User: The target is a TonB C-terminal domain-containing protein from Xanthomonadales.

Target sequence: MKKNLLRLQLPLCLLALAVSSPLMAQARRVSPDKINGYWILLNRSVDVDVPNSGKNIYKPGCVAVTFTIGSDGIPRDIKAVKTIPASDLTPVAVNAVKHFTYGPSLTNRAGEPVDTYYVVPFNGPSDKAGQQALMAPCQLPGYDQN

Starting antibody Fv: VH: QVQLQESGPGLVKPSETLSLTCTVSGFSVSDYDWHWVRQAPGKGLEWLGVILTSGETEYNTPFTSRLTISVDTSKNQFSLKLSSVTAADTAVYYCAREEEETLDHWGQGTLVTVSS VL: EIVLTQSPDFQSVTPKEKVTITCRASQSISKVLHWYQQKPDQSPKLLIKHASTLESGIPSRFSGSGSGTDFTLTINSLEAEDAATYYCQQGLMLPWTFGQGTKLEIK

Predicted complex (target, then binder):
Amino acid sequence: MKKNLLRLQLPLCLLALAVSSPLMAQARRVSPDKINGYWILLNRSVDVDVPNSGKNIYKPGCVAVTFTIGSDGIPRDIKAVKTIPASDLTPVAVNAVKHFTYGPSLTNRAGEPVDTYYVVPFNGPSDKAGQQALMAPCQLPGYDQN
Amino acid sequence: QVQLQESGPGLVKPSETLSLTCTVSGFSVSDYDWHWVRQAPGKGLEWLGVILTSGETEYNTPFTSRLTISVDTSKNQFSLKLSSVTAADTAVYYCAREEEETLDHWGQGTLVTVSS
Amino acid sequence: EIVLTQSPDFQSVTPKEKVTITCRASQSISKVLHWYQQKPDQSPKLLIKHASTLESGIPSRFSGSGSGTDFTLTINSLEAEDAATYYCQQGLMLPWTFGQGTKLEIK
Repeated sequence: MKKNLLRLQLPLCLLALAVSSPLMAQARRVSPDKINGYWILLNRSVDVDVPNSGKNIYKPGCVAVTFTIGSDGIPRDIKAVKTIPASDLTPVAVNAVKHFTYGPSLTNRAGEPVDTYYVVPFNGPSDKAGQQALMAPCQLPGYDQN
Repeated sequence: QVQLQESGPGLVKPSETLSLTCTVSGFSVSDYDWHWVRQAPGKGLEWLGVILTSGETEYNTPFTSRLTISVDTSKNQFSLKLSSVTAADTAVYYCAREEEETLDHWGQGTLVTVSS
Repeated sequence: EIVLTQSPDFQSVTPKEKVTITCRASQSISKVLHWYQQKPDQSPKLLIKHASTLESGIPSRFSGSGSGTDFTLTINSLEAEDAATYYCQQGLMLPWTFGQGTKLEIK
């Protein structure tokens, strides 16, 4: 296994409003576009093991990984839910999220746990527009609801 | 060509607010993450904080209650405010641009002295 | 917080000699370690990024190596103009941190 430095991409959305809290006992579901209103990813990059061979490991693609950020800023219940195109890179994305550490944002000093996801791009272009296009198929519905 | 220039008062009284502005030329302030770093006379470099392209900020732990970093896109500037200053805040203050987790462009630095 | 410890704090060196400066991280930072040079009364200048990549415009006598926790900056034939203070910086995790600095003097 080769070790590679995976640089983390920031969520795309420029304009985010604070989302009202859910009234139920479930953690609020916050998209990558709005997560900075609750939790700030402290990692600027992560060190992951990338396989030397496998299905489509050199193809441009993305993986969507869901998880809960606990009150301590540590991801839990980490699960990959999309890999596009299908590839052996799914475990690489899960392993990257296992390394994440979050700090509470200024508007979330109490450290409210949230459910969120992160889209991990692979083998994509270096420019931001190209990265966004690569990640688009992995965006998930059902986040940022009242 | 990217250039960063710090500006602001060189002398600040104890308990008041230190306020600095970094003027950016050659690039849009909206396209990069911007940092403040300081250096007390004869001492090492101390990271203060960052403002991200999203507008979100992160501050070094000792400064979370006193530090504010903000952006003015209309003037292509970002700024620092440090409240309740003491003599320990006397330092050269640098603004810097982030590229790939590095600080690849720095302003010339401005000395701020905290004294009565 | 990731603490970076440089060694030595100070070194006086004869021109044309090889100089080695080390930086040790309190936990693994992969290769996300950068080196800066600061001459008296000047801003820091990026020399080496990601442990070993030379920044554009930096003389080839500078090189860097390391991964994980142990990193080295090497100057392979010291020039008089290299008298400066050298800092390592980790960019893996916020808050970013610098080493305490290594001052090089000629002679």

Reply: All structures and outcomes here are computed predictions, not measurements, and real binding may differ.

User: Numbering each chain sequentially, VL Leu92 touches target Ser45 and forms a backbone hydrogen bond with target Arg44. Is it true that Leu92→Lys would impair recognition?

Reply: Not true; predicted recognition improves, and this mutant becomes the reference. The lysine keeps the backbone bond, hydrogen-bonds to the backbone of target Ser45 and forms a salt bridge with target Asp47. Pairing opposite charges probably explains the gain.

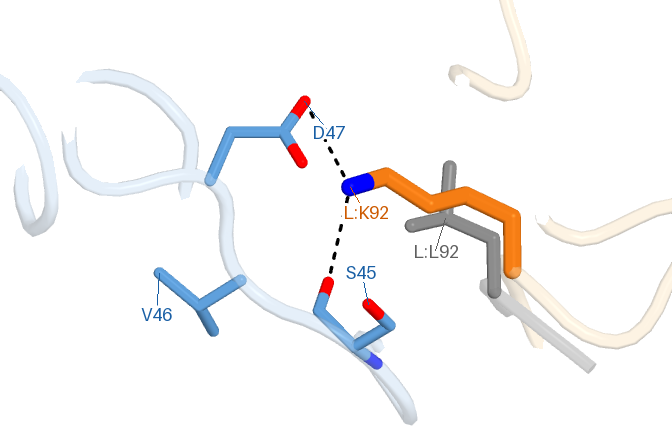
VL Leu92→Lys, with the old side chain gray, the new one orange, and target Ser45, Val46 and Asp47 blue. Dashes in these pictures mark polar contacts in a single prediction; only those that persist from model to model count as bonds in the text.

User: VH Leu52 grazes target Arg44, while VL Lys92 pairs with target Asp47. How should VH Leu52→Asp with VL Lys92→Asp rank?

Reply: Far below the reference, with no reliable binding mode predicted. Repulsion between VL Asp92 and target Asp47 is plausible, though either mutation could contribute.

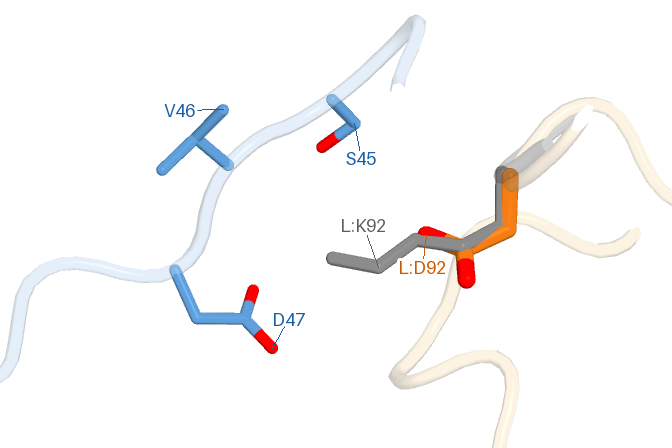
VL Lys92→Asp beside target Ser45, Val46 and Asp47.

User: VH Tyr59 brushes target Leu106. VL Leu94 rests against target Leu42 and Arg44, bonding backbone to backbone with the former. Does VH Tyr59→Trp with VL Leu94→Gly make the binder less sticky?

Reply: Yes, much less sticky in the prediction, which cannot place it with confidence. Glycine removes a hydrophobic side chain and may loosen the loop, but the bulkier tryptophan could also matter.

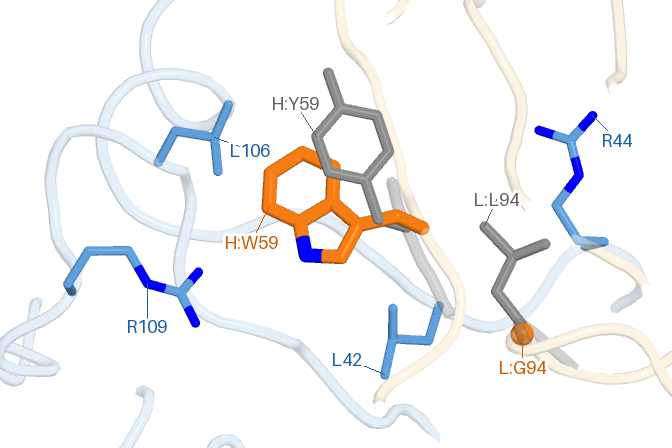
VL Leu94→Gly and VH Tyr59→Trp with target Leu42, Arg44, Leu106 and Arg109.

User: VL Met93 lies against target Leu42 and Asn43. Can Met93→Leu be regarded as beneficial?

Reply: No, it is predicted to be detrimental. Leucine touches the same residues, but VL Lys92 loses its hydrogen bond to target Ser45. The branched side chain may fit less easily than flexible methionine, nudging the loop.

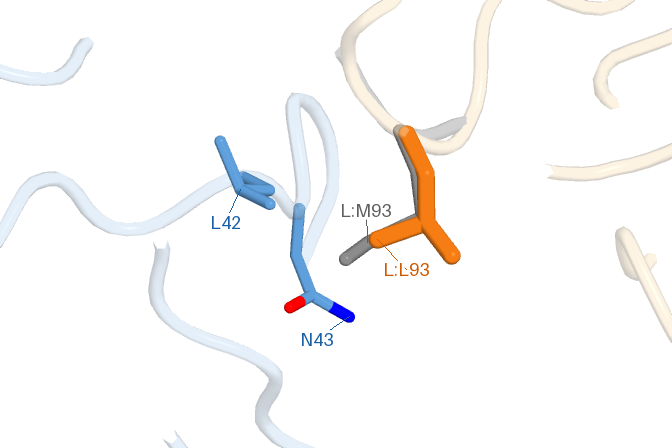
VL Met93→Leu beside target Leu42 and Asn43.

User: VH Glu98 forms a salt bridge with target Arg44. Does Glu98→Leu improve binding over the reference?

Reply: No, predicted binding declines sharply, and no dependable complex emerges. Leucine offers neither charge nor hydrogen bonding, so it probably suits this spot beside the arginine poorly.

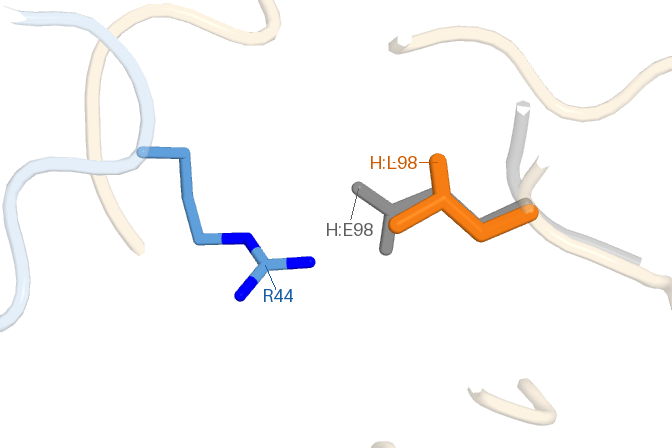
VH Glu98→Leu beside target Arg44.

User: VH Asp33 also bridges to target Arg44, and VH Tyr59 just reaches target Leu106. Would you expect Asp33→Gly with Tyr59→Gly to loosen the hold?

Reply: Yes, the modelled hold loosens. Neither glycine keeps a steady contact, and VL Lys92 loses its bond to target Ser45. The missing salt bridge is a likely cause, although this mutant does not isolate it.

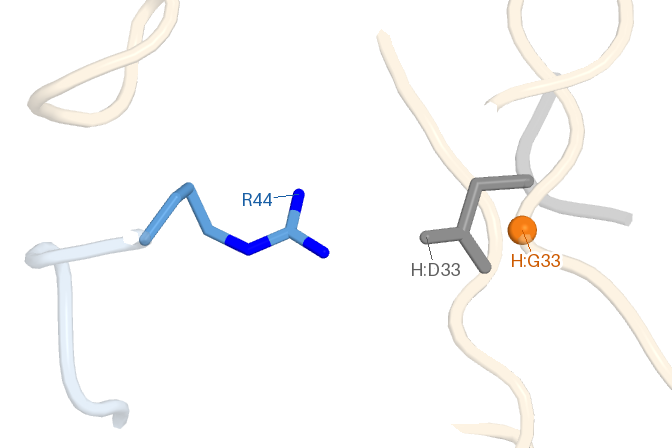
VH Asp33→Gly beside target Arg44.

User: VH Glu101 leans on target Arg44, and VL Met93 on target Leu42 and Asn43. VH Glu101→Gln with VL Met93→Asn would impair recognition. True?

Reply: True, predicted recognition is severely impaired, leaving the binder's placement uncertain. One mutation removes a negative charge near the arginine, and the other makes a hydrophobic side chain shorter and polar. Either might be responsible.

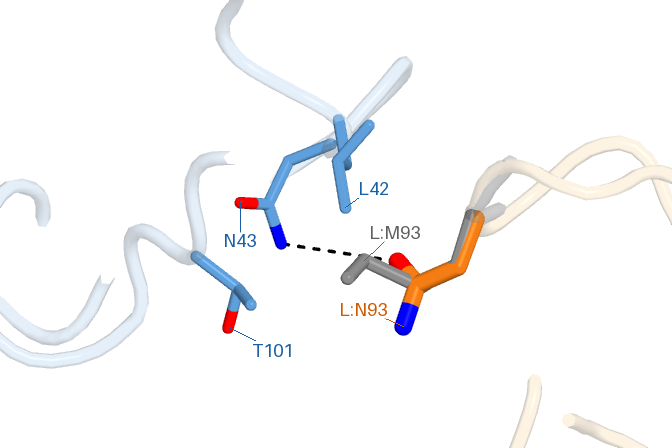
VL Met93→Asn with target Leu42, Asn43 and Thr101.

User: VH Thr53 has no stable contact, while VL Leu94 sits against target Leu42 and Arg44. Where does VH Thr53→Ile with VL Leu94→Ile rank?

Reply: Far below the reference, with no convincing predicted complex. Isoleucine branches closer to the backbone than leucine and might disturb the backbone bond to target Leu42, though the VH mutation cannot be excluded.

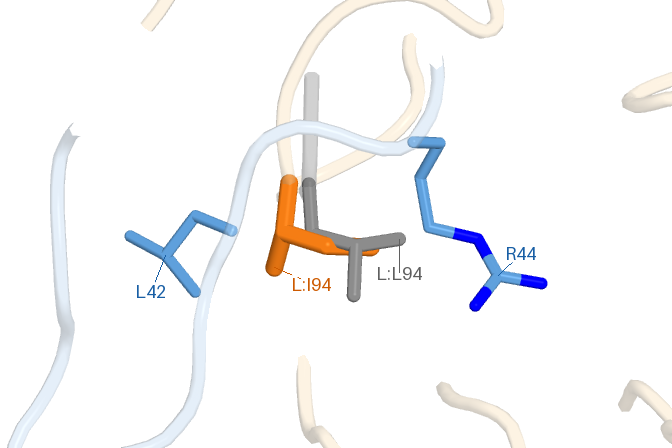
VL Leu94→Ile beside target Leu42 and Arg44.

User: VH Tyr59 skims target Leu106, and VH Glu98 pairs with target Arg44. With Tyr59→Ile and Glu98→Asn, does the binder become less sticky?

Reply: No, it is predicted to be about equally sticky, and the reference stays. The binder sits differently: VH Ile59 still skims target Leu106, while VH Asn98 touches target Leu42 and hydrogen-bonds to its backbone. That arrangement may offset the lost salt bridge.

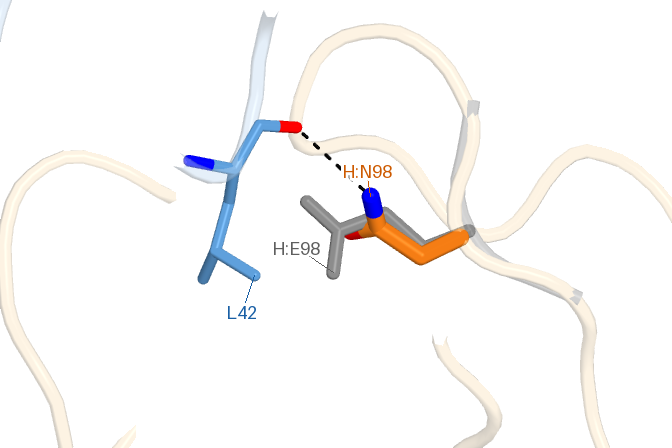
VH Glu98→Asn beside target Leu42.

User: VH Thr57 hardly reaches target Leu106, and VL Trp96 lies against target Arg44. Is VH Thr57→Pro with VL Trp96→Phe beneficial for engagement?

Reply: Yes, it is computed to be beneficial, and both mutations enter the reference. The proline settles against target Leu106, the phenylalanine keeps the arginine contact, and VH Ser54 adds packing with target Asn36. Proline may stiffen its loop while supplying nonpolar surface, but the smaller aromatic ring could also help.

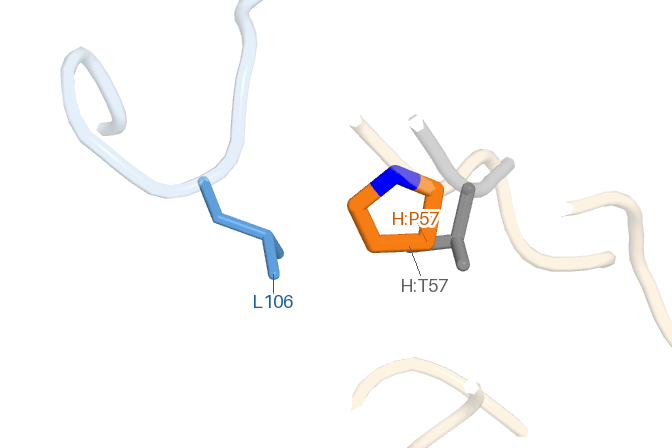
VH Thr57→Pro beside target Leu106.

User: VH Pro57 now meets target Leu106, and VH Glu101 touches target Arg44 and Ser45. Does Pro57→Ser with Glu101→Arg improve binding?

Reply: No, predicted binding falls steeply, without a trustworthy placement. The new arginine could repel target Arg44, while serine may give up proline's packing.

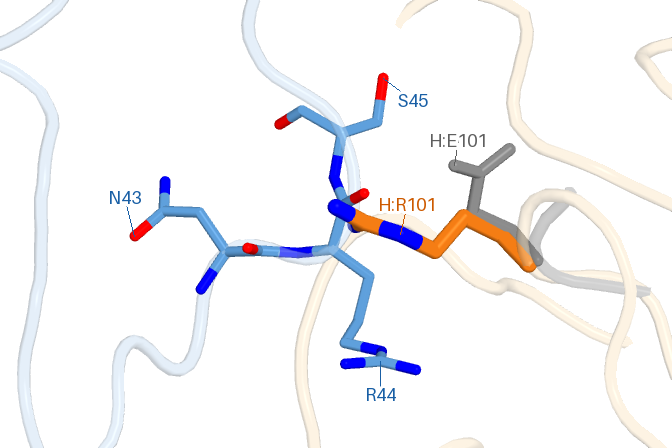
VH Glu101→Arg with target Asn43, Arg44 and Ser45.

User: Would VH Glu101→Lys alone, at that same contact with target Arg44 and Ser45, loosen the hold?

Reply: Yes, the expected hold loosens greatly, and the binder finds no clear position. This single mutation suggests that positive charge is unwelcome here, consistent with the arginine-bearing mutant.

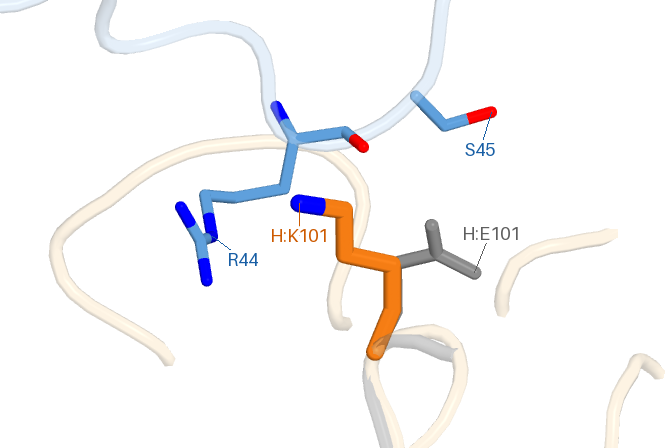
VH Glu101→Lys beside target Arg44 and Ser45.

User: VH Glu58 touches target Leu42, whereas VH Glu99 has no lasting contact. Glu58→Tyr with Glu99→Tyr would impair recognition. True?

Reply: Not true; modelled recognition improves, making this the reference. VH Tyr58 covers target Ile40 as well as Leu42, while VH Tyr99 still makes no lasting contact. An aromatic ring plausibly suits that hydrophobic patch better than a carboxylate, though the two mutations' effects are not separated.

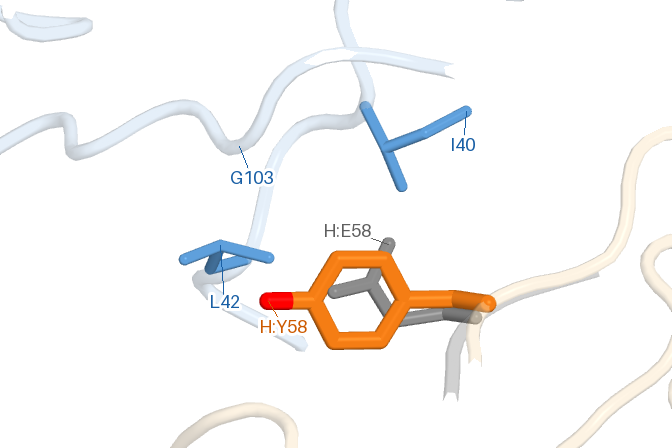
VH Glu58→Tyr with target Ile40, Leu42 and Gly103.

User: VL Val32 grazes target Ser45, and VL Leu94 contacts target Leu42 and Arg44. How should Val32→His with Leu94→Gln rank?

Reply: Far below the reference in predicted binding. Yet the histidine hydrogen-bonds to target Ser45 and Asp47, and the glutamine retains leucine's contacts. VH Glu101 gains a bond to target Ser45 but leaves target Arg44, and VL Ser30 loses its bond to target Asp47. These exchanges do not readily explain so large a drop; burying polar glutamine may be costly.

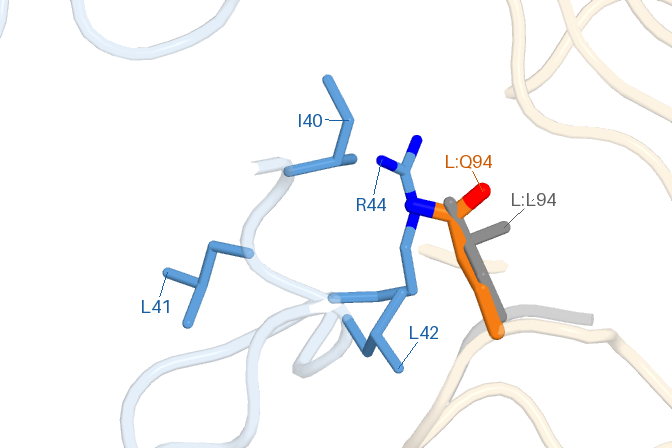
VL Leu94→Gln with target Ile40, Leu41, Leu42 and Arg44.

User: VH Leu52 now rests on target Ile40, and VH Pro57 on target Leu106. Does Leu52→Glu with Pro57→Tyr make the binder less sticky?

Reply: Yes, it is predicted to be less sticky. The glutamate forms a salt bridge with target Arg44, and the tyrosine still touches target Leu106. However, VH Ser54 leaves target Asn36, and VH Glu56 leaves target Ser105. Those losses, with leucine's lost packing, may outweigh the added bridge.

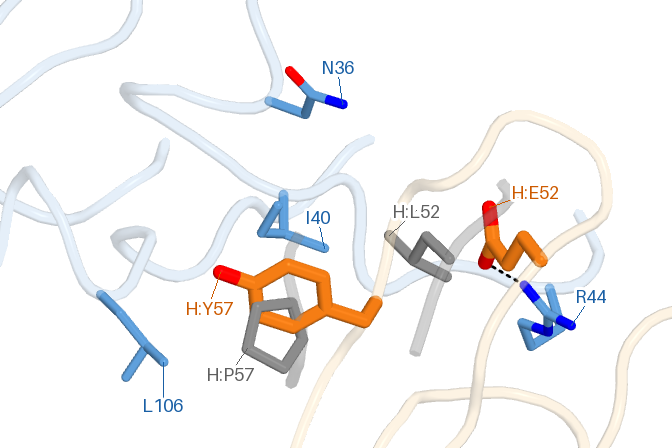
VH Leu52→Glu and Pro57→Tyr with target Asn36, Ile40, Arg44 and Leu106.

User: Which design is best overall, and what does this target want?

Reply: The best carries VH Thr57→Pro, Glu58→Tyr and Glu99→Tyr with VL Leu92→Lys and Trp96→Phe. Its predicted binding is far better than the starting design's, and its interface is confidently modelled.

Its sequence: VH: QVQLQESGPGLVKPSETLSLTCTVSGFSVSDYDWHWVRQAPGKGLEWLGVILTSGEPYYNTPFTSRLTISVDTSKNQFSLKLSSVTAADTAVYYCAREYEETLDHWGQGTLVTVSS VL: EIVLTQSPDFQSVTPKEKVTITCRASQSISKVLHWYQQKPDQSPKLLIKHASTLESGIPSRFSGSGSGTDFTLTINSLEAEDAATYYCQQGKMLPFTFGQGTKLEIK

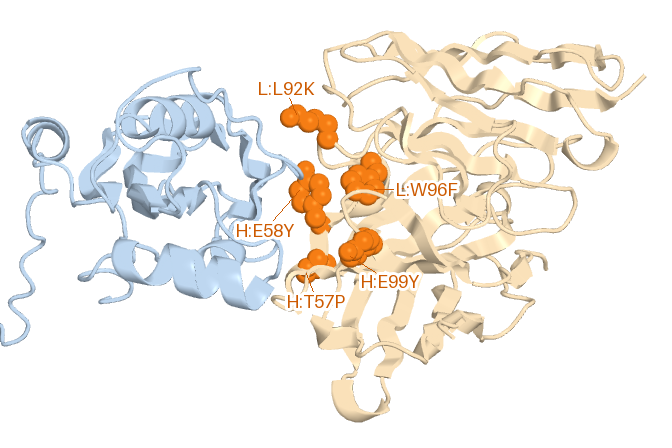
The whole final complex, with the target pale blue, the binder pale orange and side chains that differ from the start as orange spheres.

The predictions favor surrounding target Arg44 with acidic VH Asp33, Glu98 and Glu101, plus an aromatic ring at VL position 96. Nearby target Asp47 calls for the opposite charge, supplied by VL Lys92. VL Lys92 and Leu94 also make backbone hydrogen bonds to target Arg44 and Leu42, respectively.

Hydrophobic or aromatic side chains appear to suit the nonpolar patches: VL Met93 and Leu94 on target Leu42, VH Leu52 and Tyr58 on target Ile40, and VH Pro57 on target Leu106.

The predictions argue against positive charge at VH position 101 and against leucine at VH position 98 or VL position 93. Replacing VL Leu94 or VH Asp33, or putting an acid at VH position 52 or VL position 92, also looks unfavorable, though that evidence comes only from paired mutations.